The target was a ferritin-like domain-containing protein from Sulfitobacter.

Target sequence: MQVISFNEMYISELQEARSFEAQLIRALPDMIAKAGDPDLKQALKTHQSETRGHLEHVTEILRRHEASLEEHKDHSMERLLSEADKWADMIEDRDQRDAGIIASAQRIEHYEMAVYGTLAAWAKQLGLGEDEKDLRAILTEEQAADKKLTMLAEKEINPSAT

Starting minibinder sequence: DAAFDAARDELRLYGFSKPDARFRELYDAARANPGDPDFSAFDEEDFDILGVIVDVDSPDGRRFFAKRQAYKRARR

The two are predicted to dock like this:
């Protein structure tokens, strides 16, 4: 599809965000199952709940714009999740595998933060105050999830893996 | 029933595209034998659907996800 306006850029990027949230929801149960450390497992479960909410919010934004929910699959998330599976399968040691899970999860979080930051800025430029508010709330949750994973890595998981 | 209707609506939200009858089959399979469903009857999307339905923390869930992960590794 040819993108011919800034609004179409915004809608296309939203459609990719919905795609990557749906992909992450599908992948999180496996990631949670592979996590050994109870605090890591709980952090992933909390993020699973947040991800469901993010999907609902992005879906609602798209509906307000009468945009398709079935267009613009996100290929970046597909690759990130594939690499996460590969790393988790390669690493036998539980503590080292947990460190790998955090690394994969933080790559995913930072990708999402980049996208939601862009969407919020574009929504602002387009005068879409309701969208901007929702997108910035999502961004804040992604930032908090990333910070929690950093704390777990530095205080518990990486020390146990070395 | 109301439990199935809620589960189906969530699966639709997650982007799964199976007919309602298939969602019912998978929902019932996950409840009847959650730890060892008949993997020969499932395609890749069916596995993903079951993965969302099955409780990861239950003993049956731990068995399910161990088998699912082995199955995915063998197909990779």
């Amino acid at each position: 599809m040819q993108v011919i306006s800034f609004n179409e850029m915004y809608i296309s990027e939203l459609q990719e965000a919905r795609s990557f949230e749906a992909q992450l929801i599908r992948a999180l149960p496996d990631m949670i199952a592979k996590a050994g450390d109870p605090d890591l497992k709980q952090a992933l479960k909390t993020h699973q709940s947040e991800t469901r909410g993010h999907l609902e919010h992005v879906t609602e934004i798209l509906r307000r714009h009468e945009a398709s929910l079935e267009e613009h699959k996100d290929h970046s998330m597909e690759r990130l999740l594939s690499e996460a599976d590969k790393w988790a399968d390669m690493i036998e040691d539980r503590d080292q595998r947990d460190a790998g899970i955090i690394a994969s999860a933080q790559r995913i979080e930072h990708y999402e933060m980049a996208v939601y930051g862009t969407l919020a800025a574009w929504a602002k430029q387009l005068g879409l105050g309701e969208d901007e508010k929702d997108l910035r709330a999502i961004l804040t949750e992604e930032q908090a999830a990333d910070k929690k994973l950093t704390m777990l890595a530095e205080k518990e998981i990486n020390p146990s893996a070395t | 029933d109301a439990a199935f209707d809620a589960a189906r609506d969530e699966l639709r939200l997650y982007g799964f595209s199976k007919p309602d009858a298939r969602f019912r089959e998978l929902y019932d399979a996950a409840r009847a034998n959650p730890g060892d469903p008949d993997f020969s009857a499932f395609d890749e999307e069916d596995f993903d659907i079951l993965g969302v339905i099955v409780d990861v923390d239950s003993p049956d869930g731990r068995r399910f996800f161990a088998k699912r992960q082995a199955y995915k590794r063998a197909r990779r």

None of these binders was made or assayed; all structures and effects on binding are computed predictions.

## Mutant 1

R63E+R68K, both in binder helix 4, was strongly favored over the starting design by the calculation and became the baseline. Lys68 packed and formed a salt bridge with target Asp30, just as arginine had, while position 63 had no stable contact before or after. Binder Leu13 lost contact with target Glu56, and binder Asp48 approached the like-charged target Asp30. These contacts did not explain the gain.

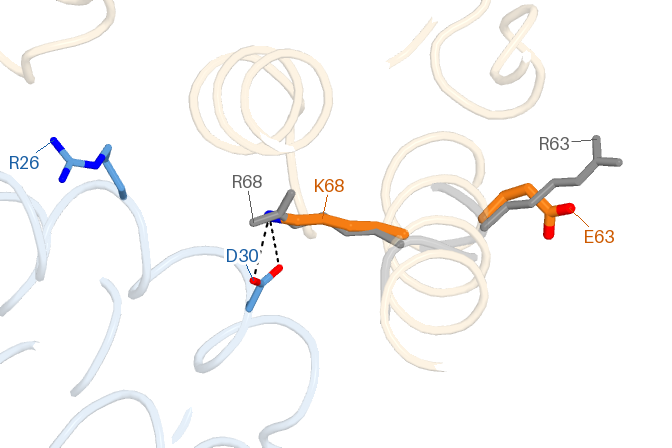
R68K and R63E with target Arg26 and Asp30, showing old side chains in gray, new ones in orange and target residues in blue. Each close-up shows one of several predicted models, with close polar atoms joined by dashes; some don't hold up in repeat predictions, and the text doesn't count them.

## Mutant 2

Y14F+F16Q+G51Y was a much poorer predicted binder and could not be placed reliably on the target. In the baseline, Tyr14 of helix 1 packed against target Ile25, Arg52 and Leu55 and hydrogen-bonded to Arg52, while the binder's loop residue Phe16 rested on target Arg26. Losing the hydroxyl, losing the ring at 16 or crowding target Pro29 from position 51 in helix 3 could each have contributed.

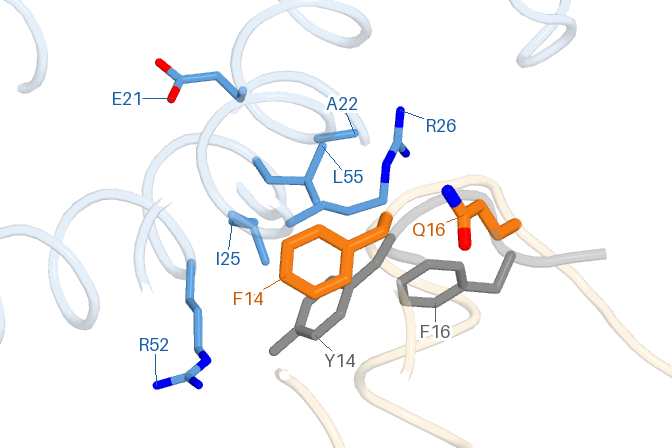
Y14F and F16Q overlaid on the baseline pose, with target Ile25, Arg26, Arg52 and Leu55.

## Mutant 3

The calculation strongly disfavored F65W+K68R+R73M, all in helix 4. Binder Phe65 had covered target Pro29, Asp30 and Ala33, but the larger tryptophan missed Pro29. Arg68 did not hold target Asp30, and uncharged Met73 gave up the salt bridge to target Asp89. New contacts, including one from binder Lys72 to that aspartate, apparently did not compensate.

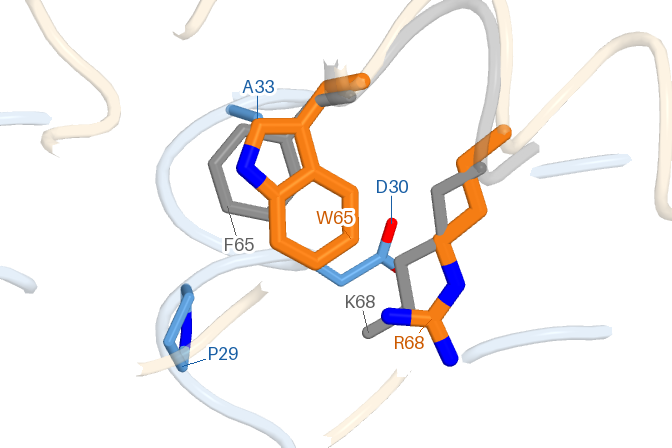
F65W and K68R with target Pro29, Asp30 and Ala33.

## Mutant 4

G51W+K68I gave a far poorer predicted binder, with no dependable docked structure. Binder Gly51 had only grazed target Pro29, and there may have been no room for an indole ring. Isoleucine at 68 also lacked the charge needed to pair with target Asp30.

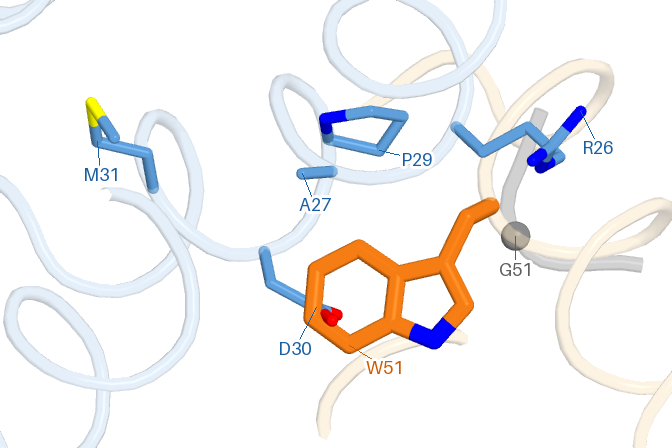
G51W overlaid on the baseline pose, with target Arg26, Pro29 and Asp30.

## Mutant 5

F16Y+K72N was disfavored by the calculation. Binder Tyr16 lay against target Arg26 as phenylalanine had. In helix 4, however, the short, neutral Asn72 lost the lysine's salt bridges to target Asp30 and Asp85, making it the likelier cause.

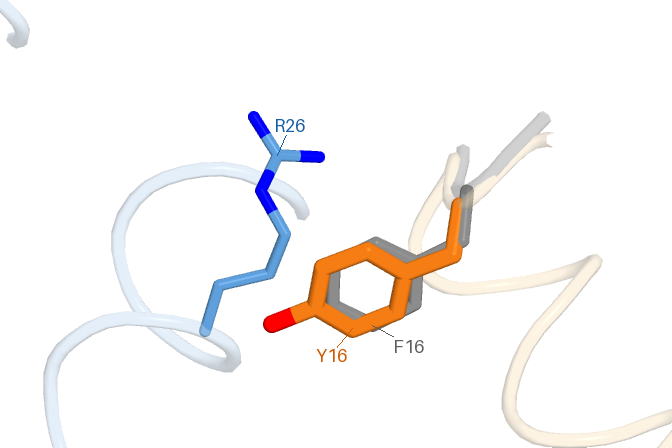
F16Y with target Arg26.

## Mutant 6

With L13I+K72S, the design was a much poorer predicted binder. Leu13 in helix 1 had packed against target Leu55 and Thr59, whereas the β-branched isoleucine reached only Leu55. Binder Ser72, like asparagine, kept neither salt bridge to the target aspartates.

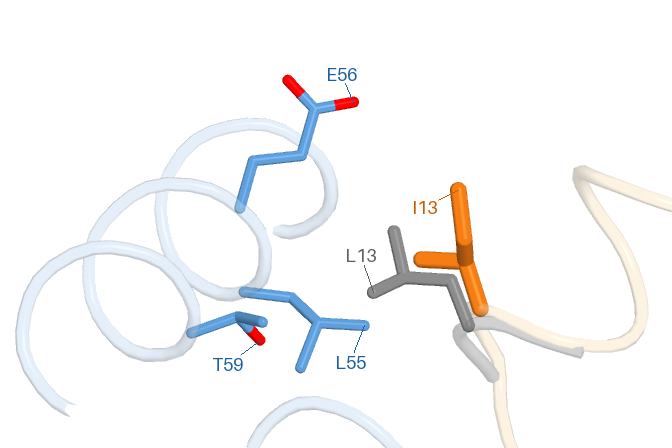
L13I with target Leu55, Glu56 and Thr59.

## Mutant 7

The calculation was essentially indifferent to E10Q+V52Q+V54I, which was not retained. Val52 in helix 3 had only brushed the target, while Gln52 hydrogen-bonded to the backbone of target Ile25, with no evident net benefit. Binder positions 10 (helix 1) and 54 (a loop) stayed without lasting contacts.

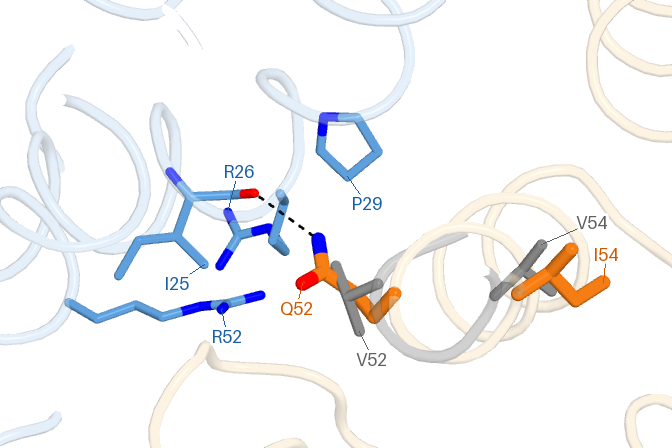
V52Q and V54I with target Ile25, Arg26, Pro29 and Arg52.

## Mutant 8

I53L+Q69D was a comparable predicted binder, and the baseline stood. Gln69 in helix 4 had packed against and hydrogen-bonded to target Lys34. Aspartate formed a salt bridge there but also lay near target Asp89, so attraction and repulsion may have cancelled. Position 53 in helix 3 made no stable contact in either form.

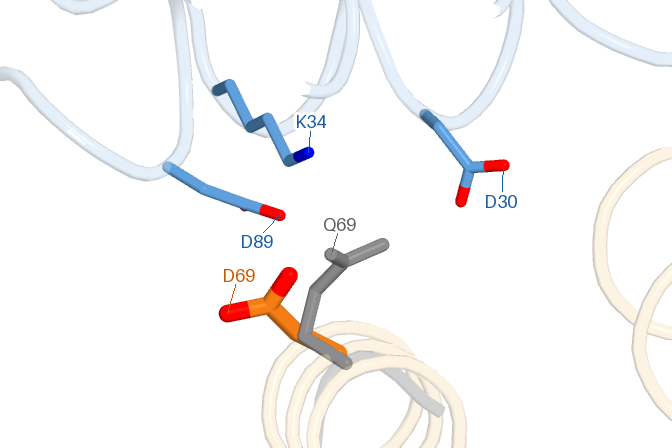
Q69D with target Asp30, Lys34 and Asp89.

## Mutant 9

P37L+K68R was heavily disfavored by the calculation. The binder's loop position 37 did not engage the target with either residue, and Arg68 kept the packing and salt bridge with target Asp30. The contacts left the loss unexplained, although it partly mirrored mutant 1, suggesting a preference for lysine at 68.

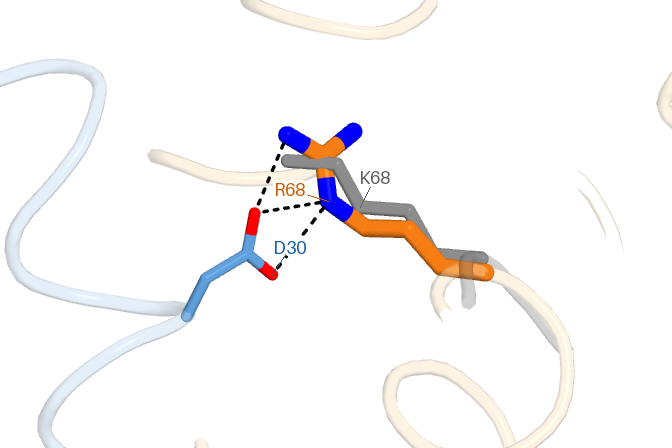
K68R with target Asp30.

## Mutant 10

F16R+F65L produced a far poorer predicted binder whose placement was uncertain. Both changes removed aromatic rings from the interface. Binder Arg16 would have faced the like-charged target Arg26, and Leu65 offered less surface to target Pro29, Asp30 and Ala33.

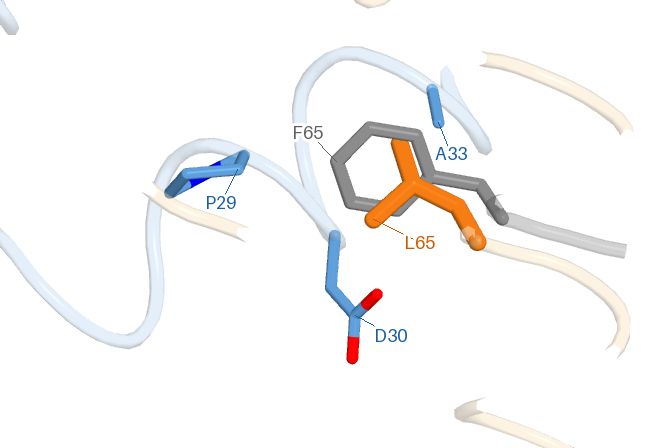
F65L with target Pro29, Asp30 and Ala33.

## Mutant 11

L13A+D57T was strongly disfavored, and the calculation found no reliable binding mode. Binder Ala13 was probably too short to reach target Leu55 and Thr59. In the loop after helix 3, neutral Thr57 could not replace the aspartate's salt bridge to target Lys45.

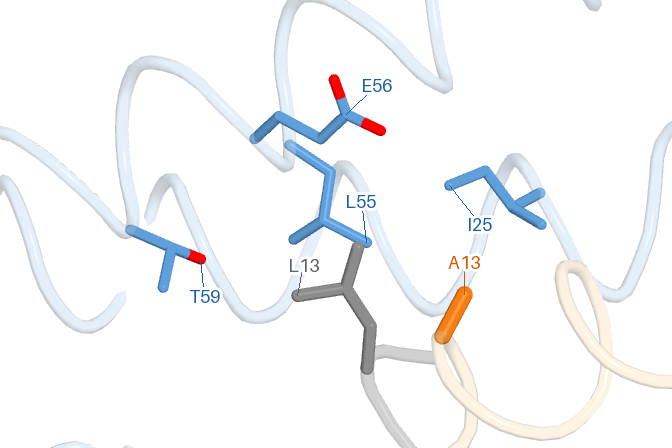
L13A overlaid on the baseline pose, with target Ile25, Leu55, Glu56 and Thr59.

## Mutant 12

D57M+R73K+R76K was a much poorer predicted binder, without a well-defined position on the target. Binder Asp57 had paired with target Lys45, Arg73 with target Asp89, and the C-terminal Arg76 with target Asp85. Methionine removed the first pairing, and the lysines, though still positive, may have lacked arginine's reach.

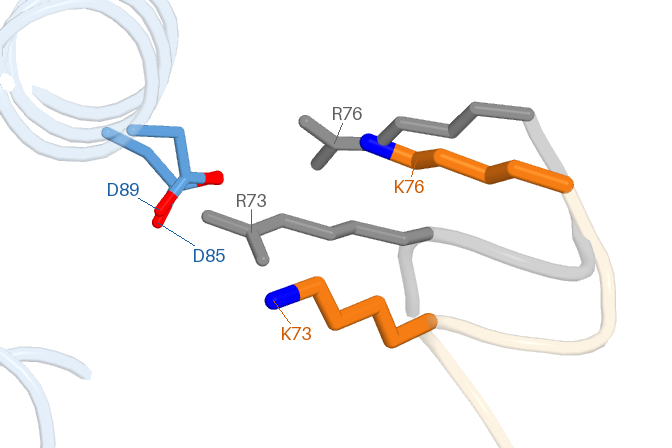
R76K and R73K with target Asp85 and Asp89.

## Mutant 13

The calculation favored P37L+F47R+G51A, and all three changes entered the baseline. Binder Ala51 grazed target Pro29 as glycine had, and neither Leu37 nor Arg47 (helix 3) made a stable contact. Binder Leu13 regained target Glu56, while binder Tyr14 lost its hydrogen bond to target Arg52. The contacts offered no clear explanation, though alanine may have stabilized helix 3. The tolerance of Leu37 here pointed further toward K68R as the liability in mutant 9.

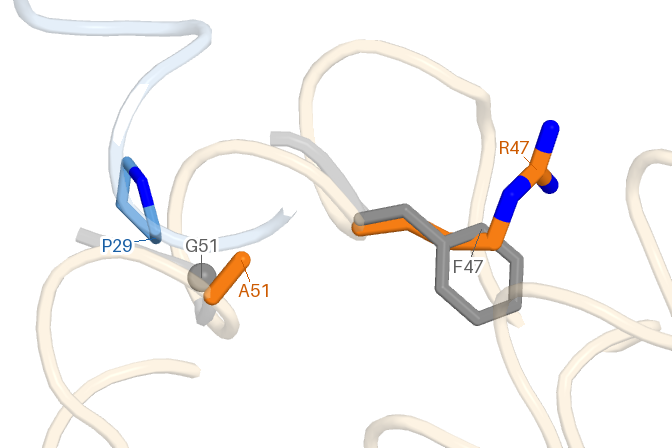
G51A and F47R with target Pro29.

## Mutant 14

Y14F+A51T+K68Q proved a far poorer predicted binder. Binder Phe14 still packed into the site around target Ile25 and Arg52 but lost the backbone hydrogen bond to target Arg26. Binder Thr51 pressed against target Pro29, and neutral Gln68 kept only a glancing contact with target Asp30. The lost hydrogen bond and salt bridge plausibly outweighed the added packing.

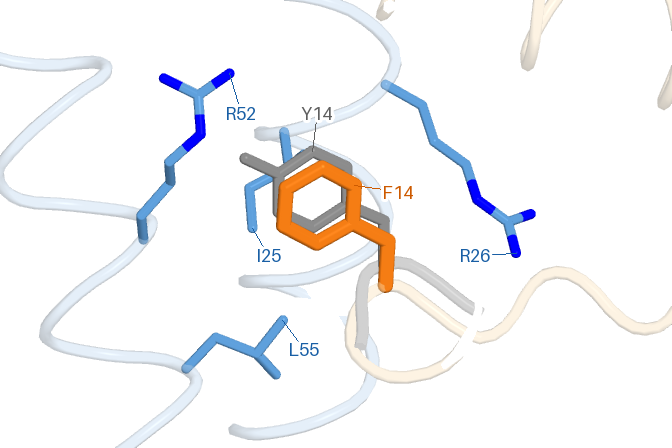
Y14F with target Ile25, Arg26, Arg52 and Leu55.

## Mutant 15

F65L+K68N was markedly disfavored by the calculation. Binder Leu65 kept target Pro29 and Ala33, but both it and Asn68 let go of target Asp30. Binder Gln69 took up a hydrogen bond to that aspartate, apparently an inadequate substitute, and binder Lys72 lost its salt bridge to target Asp85.

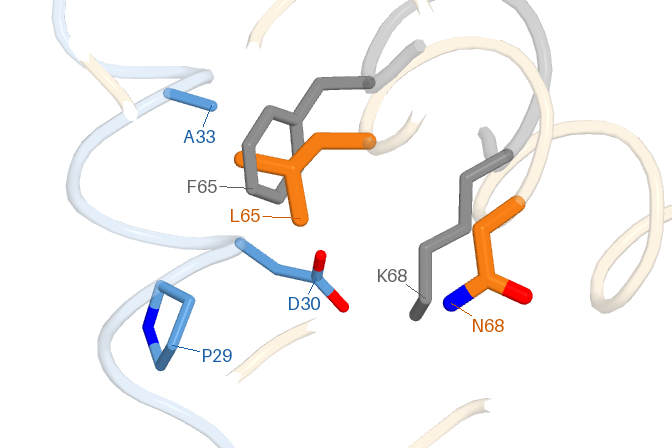
F65L and K68N with target Pro29, Asp30 and Ala33.

## Mutant 16

F23L+V52Q was a better predicted binder and became the baseline. Binder Val52 had only skimmed target Pro29, whereas Gln52 packed against it and hydrogen-bonded to the backbone of target Ile25. Binder Tyr14 also recovered its hydrogen bond to target Arg52. Position 23 in helix 2 had no stable contact in either form. Because V52Q had also appeared in the neutral mutant 7, any benefit from it probably depended on the accompanying residues.

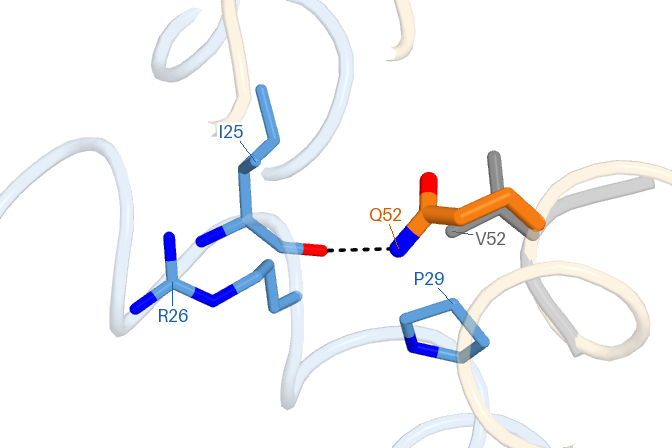
V52Q with target Ile25, Arg26 and Pro29.

## Mutant 17

The calculation disfavored K68Y+R76K. Binder Tyr68 still packed against target Asp30 but could not form a salt bridge, and Lys76 lost the arginine's packing and charge pairing with target Asp89. New bonds from binder Gln69 and Lys72 to target Asp30 may have softened the loss.

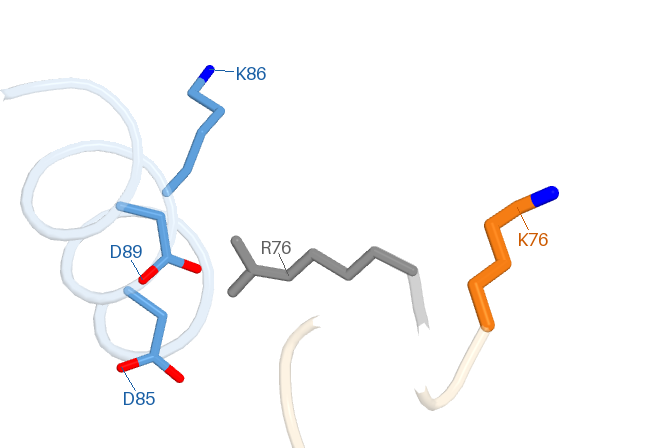
R76K with target Asp85, Lys86 and Asp89.

## Mutant 18

A51Y+K72H was a much poorer predicted binder, and no trustworthy complex emerged. As with the earlier aromatic residues at binder position 51, crowding near target Pro29 was plausible. The shorter, mostly neutral His72 was also unlikely to preserve the lysine's salt bridge to target Asp85.

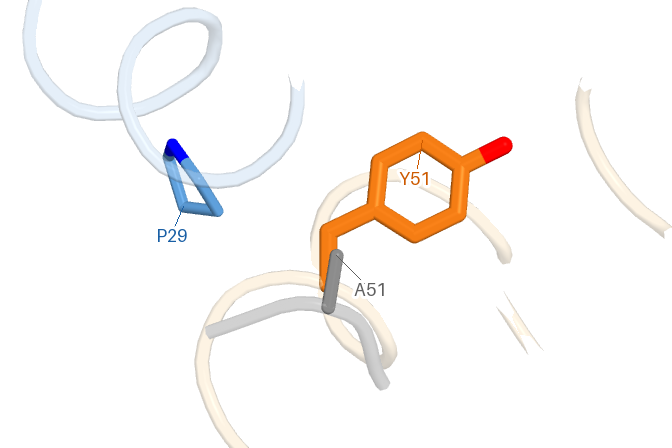
A51Y with target Pro29.

## Final design and target preferences

Mutant 16 was the best design overall. It carried F23L+P37L+F47R+G51A+V52Q+R63E+R68K, had a confidently modelled interface and was a far better predicted binder than the starting design.

Final sequence: DAAFDAARDELRLYGFSKPDARLRELYDAARANPGDLDFSAFDEEDRDILAQIVDVDSPDGREFFAKKQAYKRARR

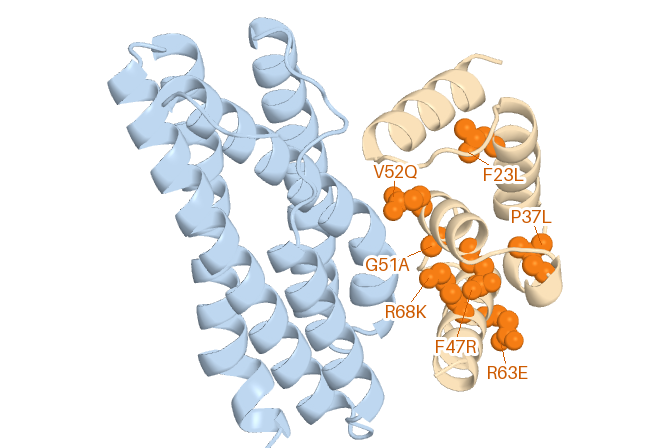
The final complex, with the target in pale blue, the binder in pale orange and side chains that differ from the start as orange spheres.

Because every mutant combined changes, the preferences at single positions remain inferences. On the target surface spanning Ile25, Arg26, Arg52, Leu55 and Thr59, the predictions favored leucine at binder position 13, tyrosine at 14 for both packing and hydrogen bonding, and an aromatic ring at 16. Around target Pro29 and Ala33, they favored phenylalanine at binder position 65, a small residue at 51 and, in the final background, glutamine at 52 to reach the target backbone.

The target's acidic Asp30, Asp85 and Asp89 were best met by long, positive binder side chains: lysine at 68 and 72, and arginine at 76 and possibly 73. Target Lys45 was matched by binder Asp57. The predictions argued against bulk at binder position 51, resizing Phe65, replacing Leu13 and neutralizing the salt-bridge partners. Even exchanges between lysine and arginine could not be assumed harmless.